# Mutations in a nanobody designed against a Lachnospiraceae divergent AAA domain protein

The target was a divergent AAA domain protein from Lachnospiraceae, and the sequence used may represent a single domain of it. The site was a mainly helical surface bordered by loops.

Target sequence: MPINADNLSKSADKVSKNADNLSAQYRLILNYVKENKKITSHQAELLLKVKQRRAREILSKMTQSGMLKKQGAYRSTIYVMNDRM

Starting nanobody (VHH) sequence: QVQLVESGGGSVQAGGSLRLSCAASGQTSDLALVGWFRQAPGKEREGVAALNVLIYEPYYADSVKGRFTVSLDNAKNTVYLQMNSLKPEDTALYYCAAAERFTSKPYSPEGYDYWGQGTQVTVSA

Predicted structure:
Amino acid sequence: MPINADNLSKSADKVSKNADNLSAQYRLILNYVKENKKITSHQAELLLKVKQRRAREILSKMTQSGMLKKQGAYRSTIYVMNDRM
Amino acid sequence: QVQLVESGGGSVQAGGSLRLSCAASGQTSDLALVGWFRQAPGKEREGVAALNVLIYEPYYADSVKGRFTVSLDNAKNTVYLQMNSLKPEDTALYYCAAAERFTSKPYSPEGYDYWGQGTQVTVSA
Repeated sequence: MPINADNLSKSADKVSKNADNLSAQYRLILNYVKENKKITSHQAELLLKVKQRRAREILSKMTQSGMLKKQGAYRSTIYVMNDRM
Repeated sequence: QVQLVESGGGSVQAGGSLRLSCAASGQTSDLALVGWFRQAPGKEREGVAALNVLIYEPYYADSVKGRFTVSLDNAKNTVYLQMNSLKPEDTALYYCAAAERFTSKPYSPEGYDYWGQGTQVTVSA
């Protein structure tokens, strides 16, 4: 079946929309940290309206990319702006 | 594991426009930052624009602000540099660079892990 402009457009839109959604969540967290100096996974749950596992996953991705830095351990874990950025 | 190929360079008269492309291949999902650099003969390589590809946040050097625009097409794994109102002083070899970690120094070459071969831009008076 030949690929046409409509099929390519729909595929590109879906990929862009998924990336846009994650990007929006990152921006919300970054704005929160800029205002409040830190964020916890519980605060990310409330901010993004997601379950705990998803909030930790998003914060982990942001830390891995260098946008945030994880500090503390276990119940004292916080995420702050990465100074070396 | 990431390769960058620039294209779109060429010669234009002052006031003209060019659009550079930086096509990325390989493990591109790990990239966080894409930057555009340029180097004129006898000068140091300088950063002109960059894009945090995770949040679509652009950065511009003062010398190009308002004239250059960086953008991303995720479906094509391609970052663009739209260069408008070109001046003879924009003449340089333009490089695309990418990094797996975002850095607070998007104009510093040392923060980038991968580099393209460069594409020449020549702006005549």

Residues are numbered sequentially along each chain, without an antibody numbering scheme. All structures and binding effects described here were computed, and experiments would be needed to confirm them.

In the starting model, the binder's CDR2 loop lay against a target helix. Binder Leu54 rested against target Tyr26 and Met67, and binder Ile55 against target Tyr26, Arg27 and Leu30, while their backbones hydrogen-bonded to target Ser23 and Arg27, respectively. Binder Tyr56 hydrogen-bonded to target Asp20 and also contacted Ser23. In CDR3, Arg101 hydrogen-bonded to the backbone of target Gln64, Phe102 shared a backbone hydrogen bond with target Ser65, and Ser104 touched target Met85. Each trial introduced one mutation into the best design so far, called the parent.

## CDR3 and the target's loops

In trial 1, mutating binder serine 104 to glycine left predicted binding essentially unchanged. The serine had rested against target Met85, whereas glycine, which lacks a side chain, only grazed Arg84 and Met85. The serine's contact therefore seemed to contribute little. The parent was retained.

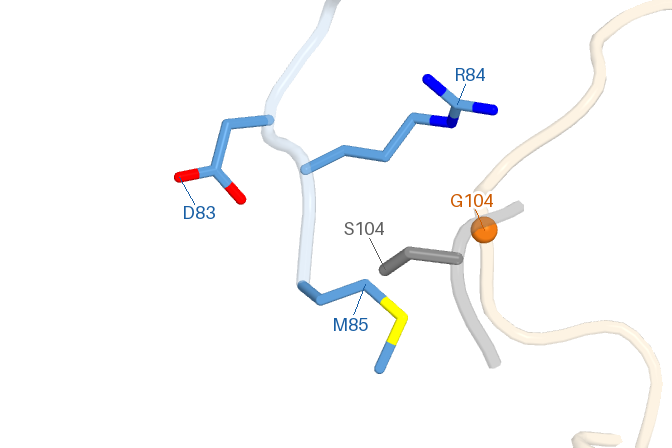
Binder serine 104 (gray) to glycine (orange), with target Asp83, Arg84 and Met85 in blue. These views use one predicted model apiece and draw its polar contacts as dashes; a bond that most other predictions lack is treated as absent in the text.

Trial 2 changed binder phenylalanine 102 to valine, and predicted affinity increased greatly. Valine kept the backbone hydrogen bond with target Ser65 and added contacts with Gly66 and Met67. In CDR1, binder Ser29 also gained a backbone hydrogen bond to target Lys61. A compact, branched hydrophobic side chain may have fitted this loop better than an aromatic ring, letting the binder settle more closely. This variant became the parent.

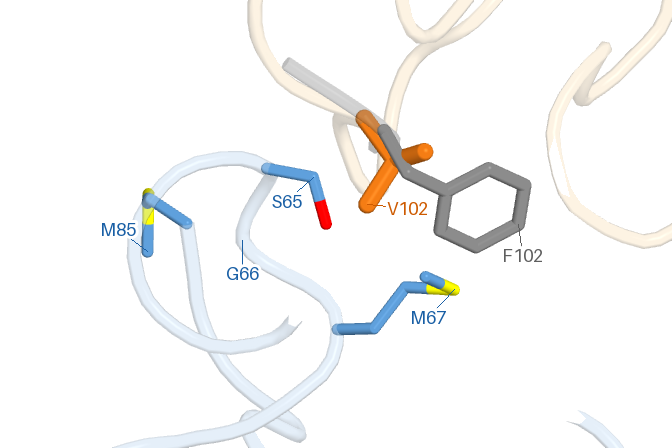
Binder phenylalanine 102 to valine, with target Ser65, Gly66, Met67 and Met85.

## CDR2 against the helix

In trial 3, binder leucine 54 was mutated to tyrosine, and the variant scored far below the parent. Leucine had lain against target Tyr26 and Met67, but the tyrosine variant could not be placed reliably on the target. A rigid, bulky ring may not have fitted there, although no new contacts were available to support that reading.

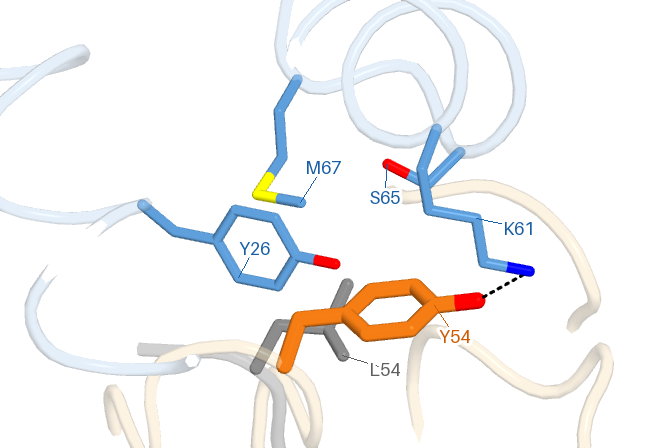
Binder leucine 54 to tyrosine, with target Tyr26, Lys61, Ser65 and Met67.

With binder tyrosine 56 changed to histidine in trial 4, the modelled interaction got weaker. The hydrogen bond to target Asp20 disappeared and the contact with Ser23 became marginal, probably because the smaller ring lacked the necessary reach. A new contact between binder Val102 and target Met85 did not compensate.

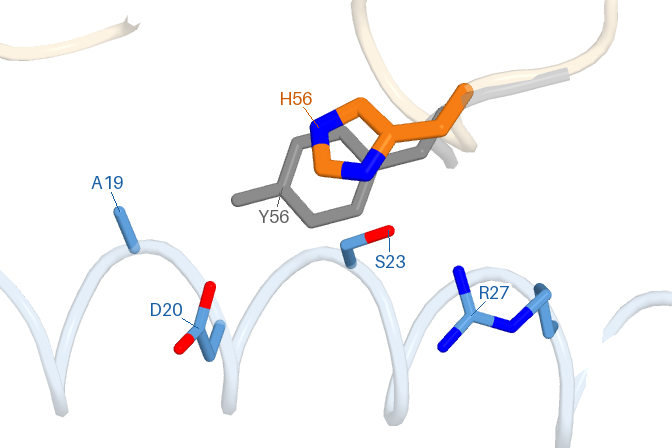
Binder tyrosine 56 to histidine, with target Ala19, Asp20, Ser23 and Arg27.

Trial 5, binder tyrosine 56 to leucine, also decreased predicted affinity. The leucine side chain had no polar group to offer target Asp20 and only brushed Ser23, suggesting that hydrophobicity alone was insufficient at this polar patch.

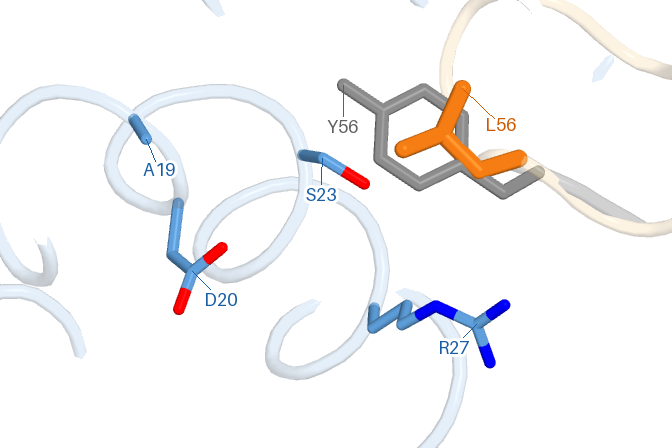
Binder tyrosine 56 to leucine, with target Ala19, Asp20, Ser23 and Arg27.

Trial 6 mutated binder isoleucine 55 to glutamine, and predicted binding was much weaker. Isoleucine had nestled against target Tyr26, Arg27 and Leu30, whereas the variant had no dependable bound arrangement. A polar amide was plausibly a poor partner for the aromatic and aliphatic surfaces of those residues.

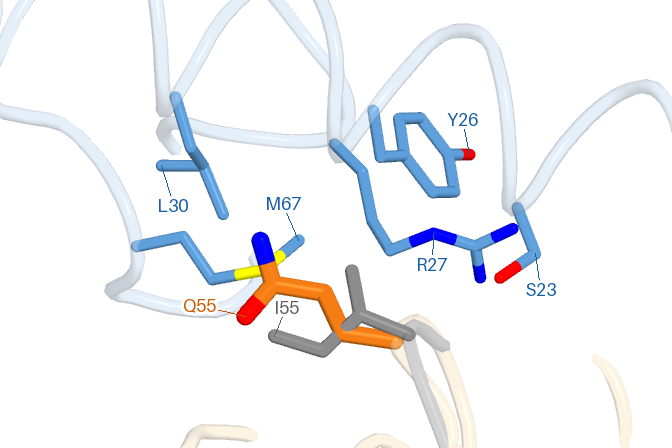
Binder isoleucine 55 to glutamine, overlaid on the parent's pose, with target Tyr26, Arg27, Leu30 and Met67.

## The CDR3 and CDR2 contact patches

In trial 7, changing binder valine 102 to tyrosine gave a variant predicted to bind far more weakly. The backbone hydrogen bond with target Ser65 survived, and tyrosine touched Met67 and Met85. However, the contact with target Gly66 was lost, as was the bond from binder Ser29 to target Lys61. Both had also been absent with phenylalanine, consistent with a poor fit for large rings.

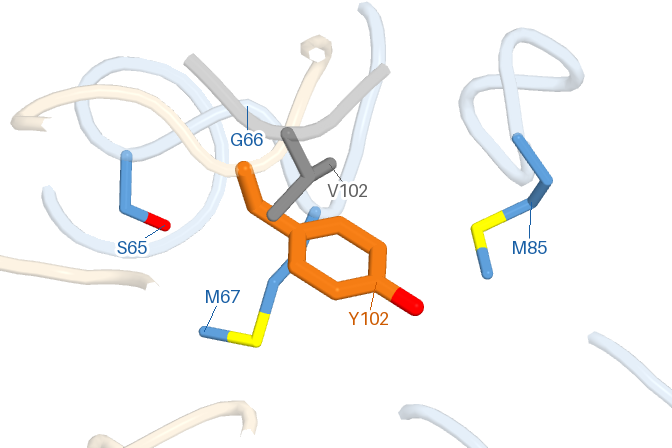
Binder valine 102 to tyrosine, with target Ser65, Gly66, Met67 and Met85.

The variant in trial 8, binder glutamate 100 to proline, scored about level with the parent and was not carried forward. Either residue at this CDR3 position made only glancing contact with target Gln64 and Ser65, which may explain why removing a charge and restricting the backbone mattered so little.

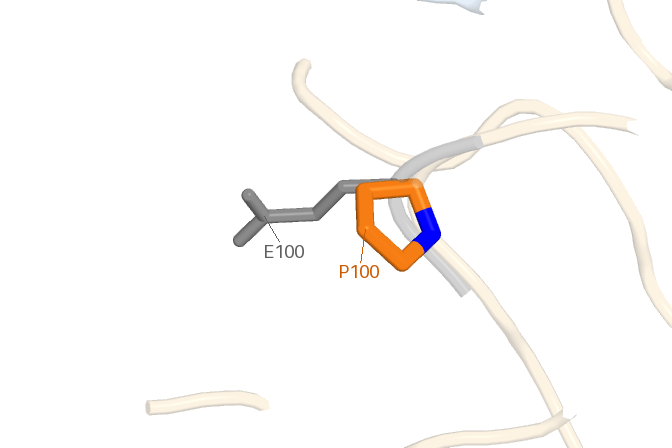
Binder glutamate 100 to proline, with no target residue near enough to be drawn.

Trial 9 changed binder tyrosine 56 to serine, and predicted affinity decreased sharply. Serine retained a hydroxyl but made no persistent contact with the target, presumably being too short to reach Asp20. Binder Ser29 also lost its bond to target Lys61, although binder Val102 gained contact with target Met85.

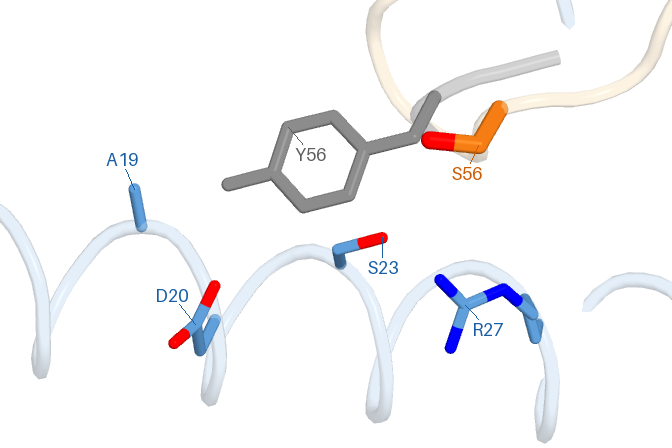
Binder tyrosine 56 to serine, with target Ala19, Asp20, Ser23 and Arg27.

In trial 10, mutating binder isoleucine 55 to leucine weakened the modelled interaction. Leucine still touched target Tyr26 and Leu30 and kept the backbone hydrogen bond to Arg27, but it leaned against Met67 instead of Arg27. The neighbouring hydrogen bonds from binder Leu54 to target Ser23 and from binder Tyr56 to target Asp20 were lost. Moving the branch point of the side chain apparently disturbed the seating of CDR2, and new contacts elsewhere with target Lys61 and Met85 did not offset this.

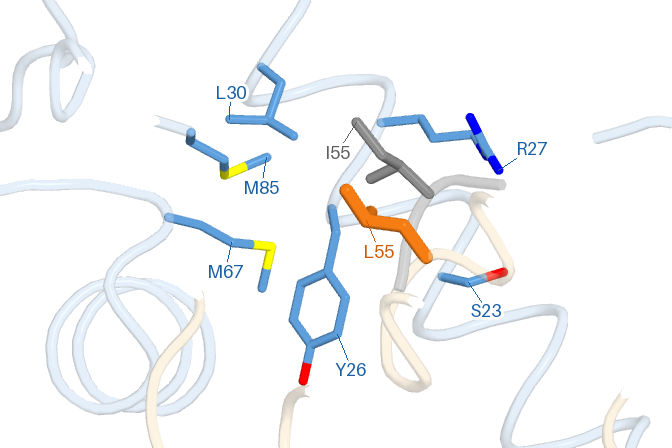
Binder isoleucine 55 to leucine, with target Ser23, Tyr26, Arg27, Leu30 and Met67.

Trial 11, binder valine 102 to asparagine, scored far below the parent. Asparagine preserved the backbone bond with target Ser65 but exchanged the Gly66 and Met67 contacts for one with Met85. Binder Ser29 lost its bond to target Lys61, while binder Ser104 gained contact with target Arg84. Modest size thus seemed insufficient at position 102 without valine's shape or nonpolar character.

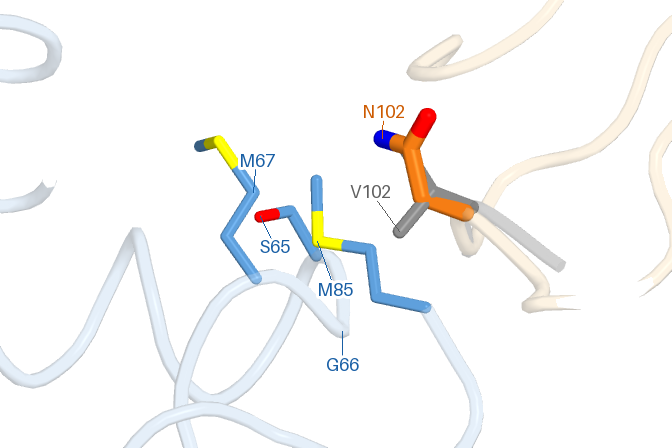
Binder valine 102 to asparagine, with target Ser65, Gly66, Met67 and Met85.

## Polar positions across the CDR loops

When trial 12 changed binder tyrosine 56 to glutamine, predicted binding was weaker. Although its amide can donate hydrogen bonds, glutamine only skimmed target Asp20 and lost the Ser23 contact. Its flexible chain may have positioned a donor less well than the ring did. Added contacts from binder Val102 and Ser104 to target Met85 and Arg84, respectively, did not make up the difference.

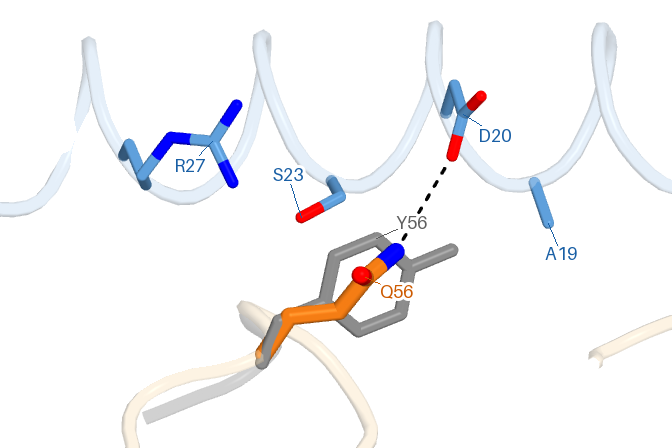
Binder tyrosine 56 to glutamine, with target Ala19, Asp20, Ser23 and Arg27.

Trial 13 mutated binder glutamate 100 to lysine, with no appreciable change in predicted affinity. Lysine likewise stayed at the fringe of target Gln64 and Ser65. Tolerance of a charge reversal suggested that this side chain played little part in the interface, and the parent was kept.

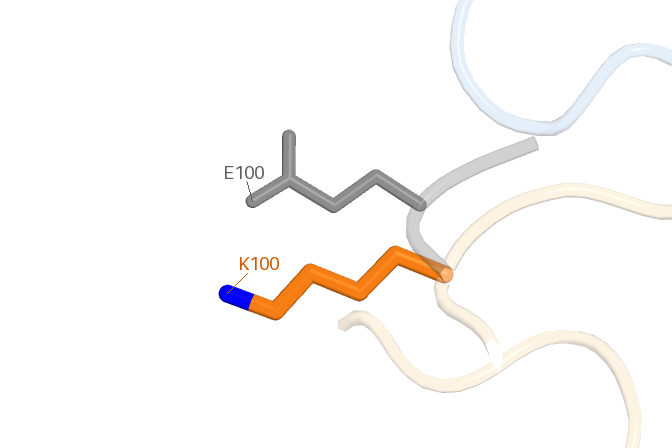
Binder glutamate 100 to lysine, with no target residue near enough to be drawn.

In trial 14, binder aspartate 30 to asparagine left the modelled interaction about as strong as before. Both residues at this CDR1 position made only faint contact with target Lys61, so there was apparently no established ion pair to lose. Aspartate was retained.

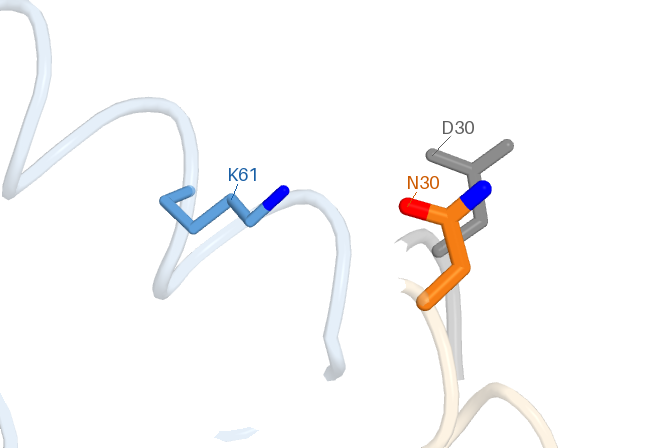
Binder aspartate 30 to asparagine, with target Lys61.

Trial 15 changed binder tyrosine 56 to phenylalanine, and the variant was predicted to bind more weakly. The ring still lay against target Ser23, and binder Ser104 gained contact with target Arg84, but the hydrogen bond to target Asp20 was gone. Because the two side chains differ only by a hydroxyl, the result pointed to a real contribution from that group in the model.

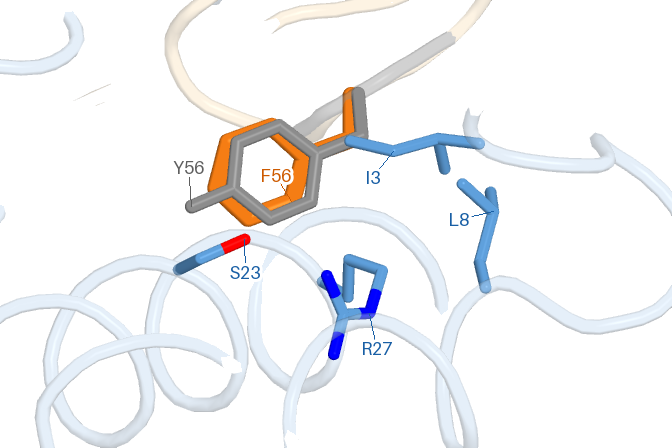
Binder tyrosine 56 to phenylalanine, with the parent overlaid on the variant's pose and target Ile3, Leu8, Ser23 and Arg27 shown.

Mutating binder tyrosine 56 to lysine in trial 16 decreased predicted affinity. Lysine formed a salt bridge with target Asp20 but no longer touched Ser23. Elsewhere, binder Val102 reached target Met85 and binder Ser104 formed a backbone hydrogen bond with target Arg84. Engaging Asp20 was evidently not enough, perhaps because the ring's packing and rigidity were also needed.

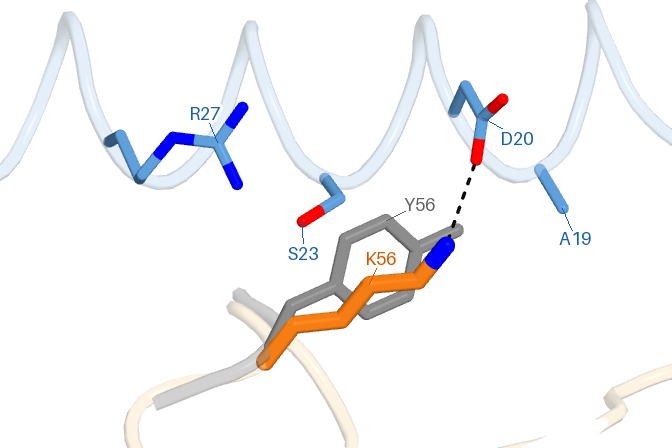
Binder tyrosine 56 to lysine, with target Ala19, Asp20, Ser23 and Arg27.

## CDR2 and the surrounding helical surface

Trial 17 changed binder leucine 54 to methionine, and the variant was predicted to bind more tightly. Methionine kept the backbone hydrogen bond to target Ser23 and the contacts with Tyr26 and Met67, while extending to Lys61 and Ser65. Binder Asp30 now formed a salt bridge with target Lys61, and binder Val102 touched target Met85. The longer, unbranched side chain probably adapted to a space that leucine had filled incompletely and tyrosine had not suited. This variant, carrying Met54 and Val102, became the parent.

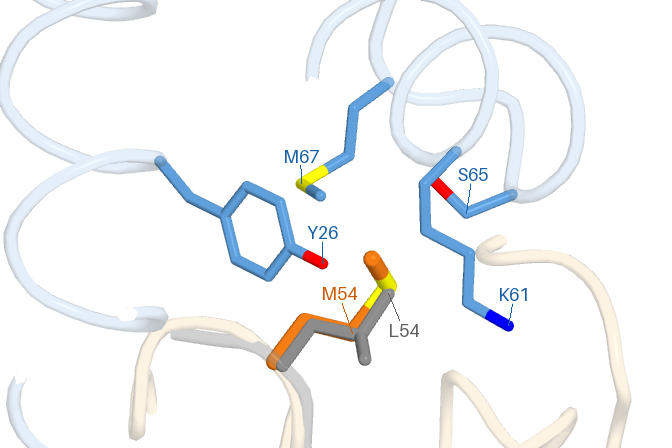
Binder leucine 54 to methionine, with target Tyr26, Lys61, Ser65 and Met67.

Trial 18 introduced binder tyrosine 56 to leucine into this new parent, and the modelled interaction got weaker. As in trial 5, leucine lost the hydrogen bond to target Asp20 and scarcely reached Ser23. Methionine at position 54 did not appear to make the tyrosine dispensable.

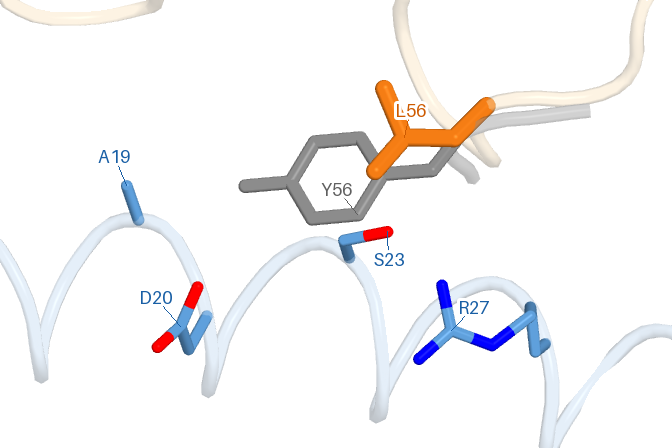
Binder tyrosine 56 to leucine, with target Ala19, Asp20, Ser23 and Arg27.

In trial 19, binder isoleucine 55 was mutated to tyrosine, and predicted binding was far weaker. Isoleucine had contacted target Tyr26, Arg27, Leu30 and Met67, but no reliable placement emerged for the variant. Crowding by the larger ring was a plausible cause, though it could not be checked against contacts.

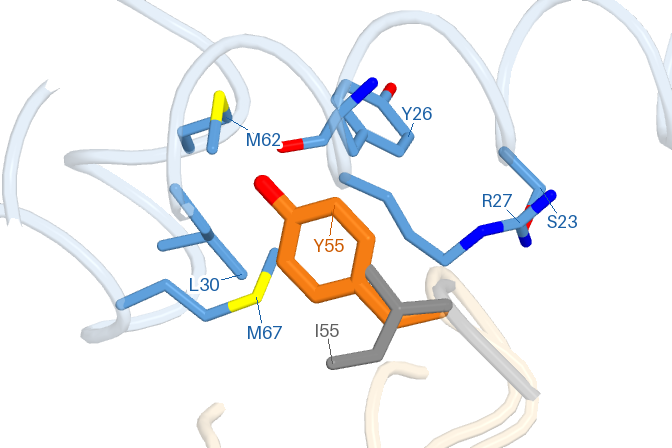
Binder isoleucine 55 to tyrosine, overlaid on the parent's pose, with target Tyr26, Arg27, Leu30, Met62 and Met67.

## The interface as a whole

The best design was that of trial 17, which combined phenylalanine 102 to valine with leucine 54 to methionine. It scored far above the starting design, and its interface was predicted with moderate confidence. Alongside the contacts already described, binder framework residues Asn74 and Ala75 touched target Ala19 and Ala12, respectively, and binder Ser104 hydrogen-bonded to the backbone of target Arg84.

Final nanobody sequence: QVQLVESGGGSVQAGGSLRLSCAASGQTSDLALVGWFRQAPGKEREGVAALNVMIYEPYYADSVKGRFTVSLDNAKNTVYLQMNSLKPEDTALYYCAAAERVTSKPYSPEGYDYWGQGTQVTVSA

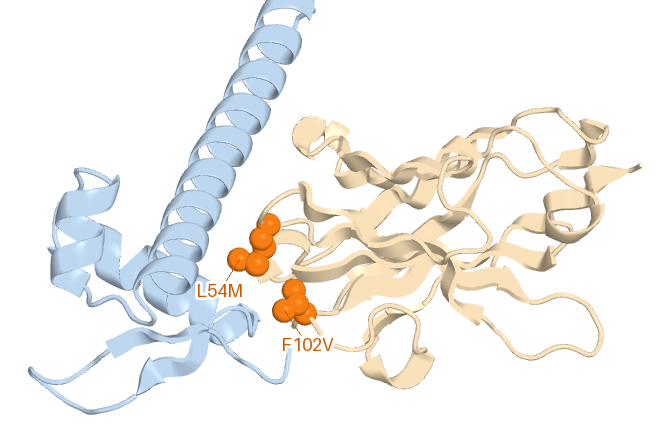
The final complex, with the target in pale blue, the binder in pale orange and the mutated side chains, Met54 and Val102, as orange spheres.

The predictions favored an interface carried by binder positions 54, 55, 56 and 102. Position 54 did best with flexible, hydrophobic methionine reaching across target Tyr26, Lys61, Ser65 and Met67. Position 55 favored the particular branched shape of isoleucine against target Tyr26, Arg27 and Leu30. At position 56, tyrosine supplied both a ring against target Ser23 and a hydroxyl for Asp20, and no replacement tried matched it. Position 102 favored compact, nonpolar valine beside target Gly66 and Met67.

The mutations tried at binder positions 30, 100 and 104 made little difference, although Asp30 and Ser104 were varied before their final polar contacts appeared, and the contacting residues Ser29, Asn74, Ala75 and Arg101 were never varied. The predictions argued most strongly against aromatic rings at positions 54, 55 and 102, polar amides at 55 and 102, and a side chain as short as serine at 56.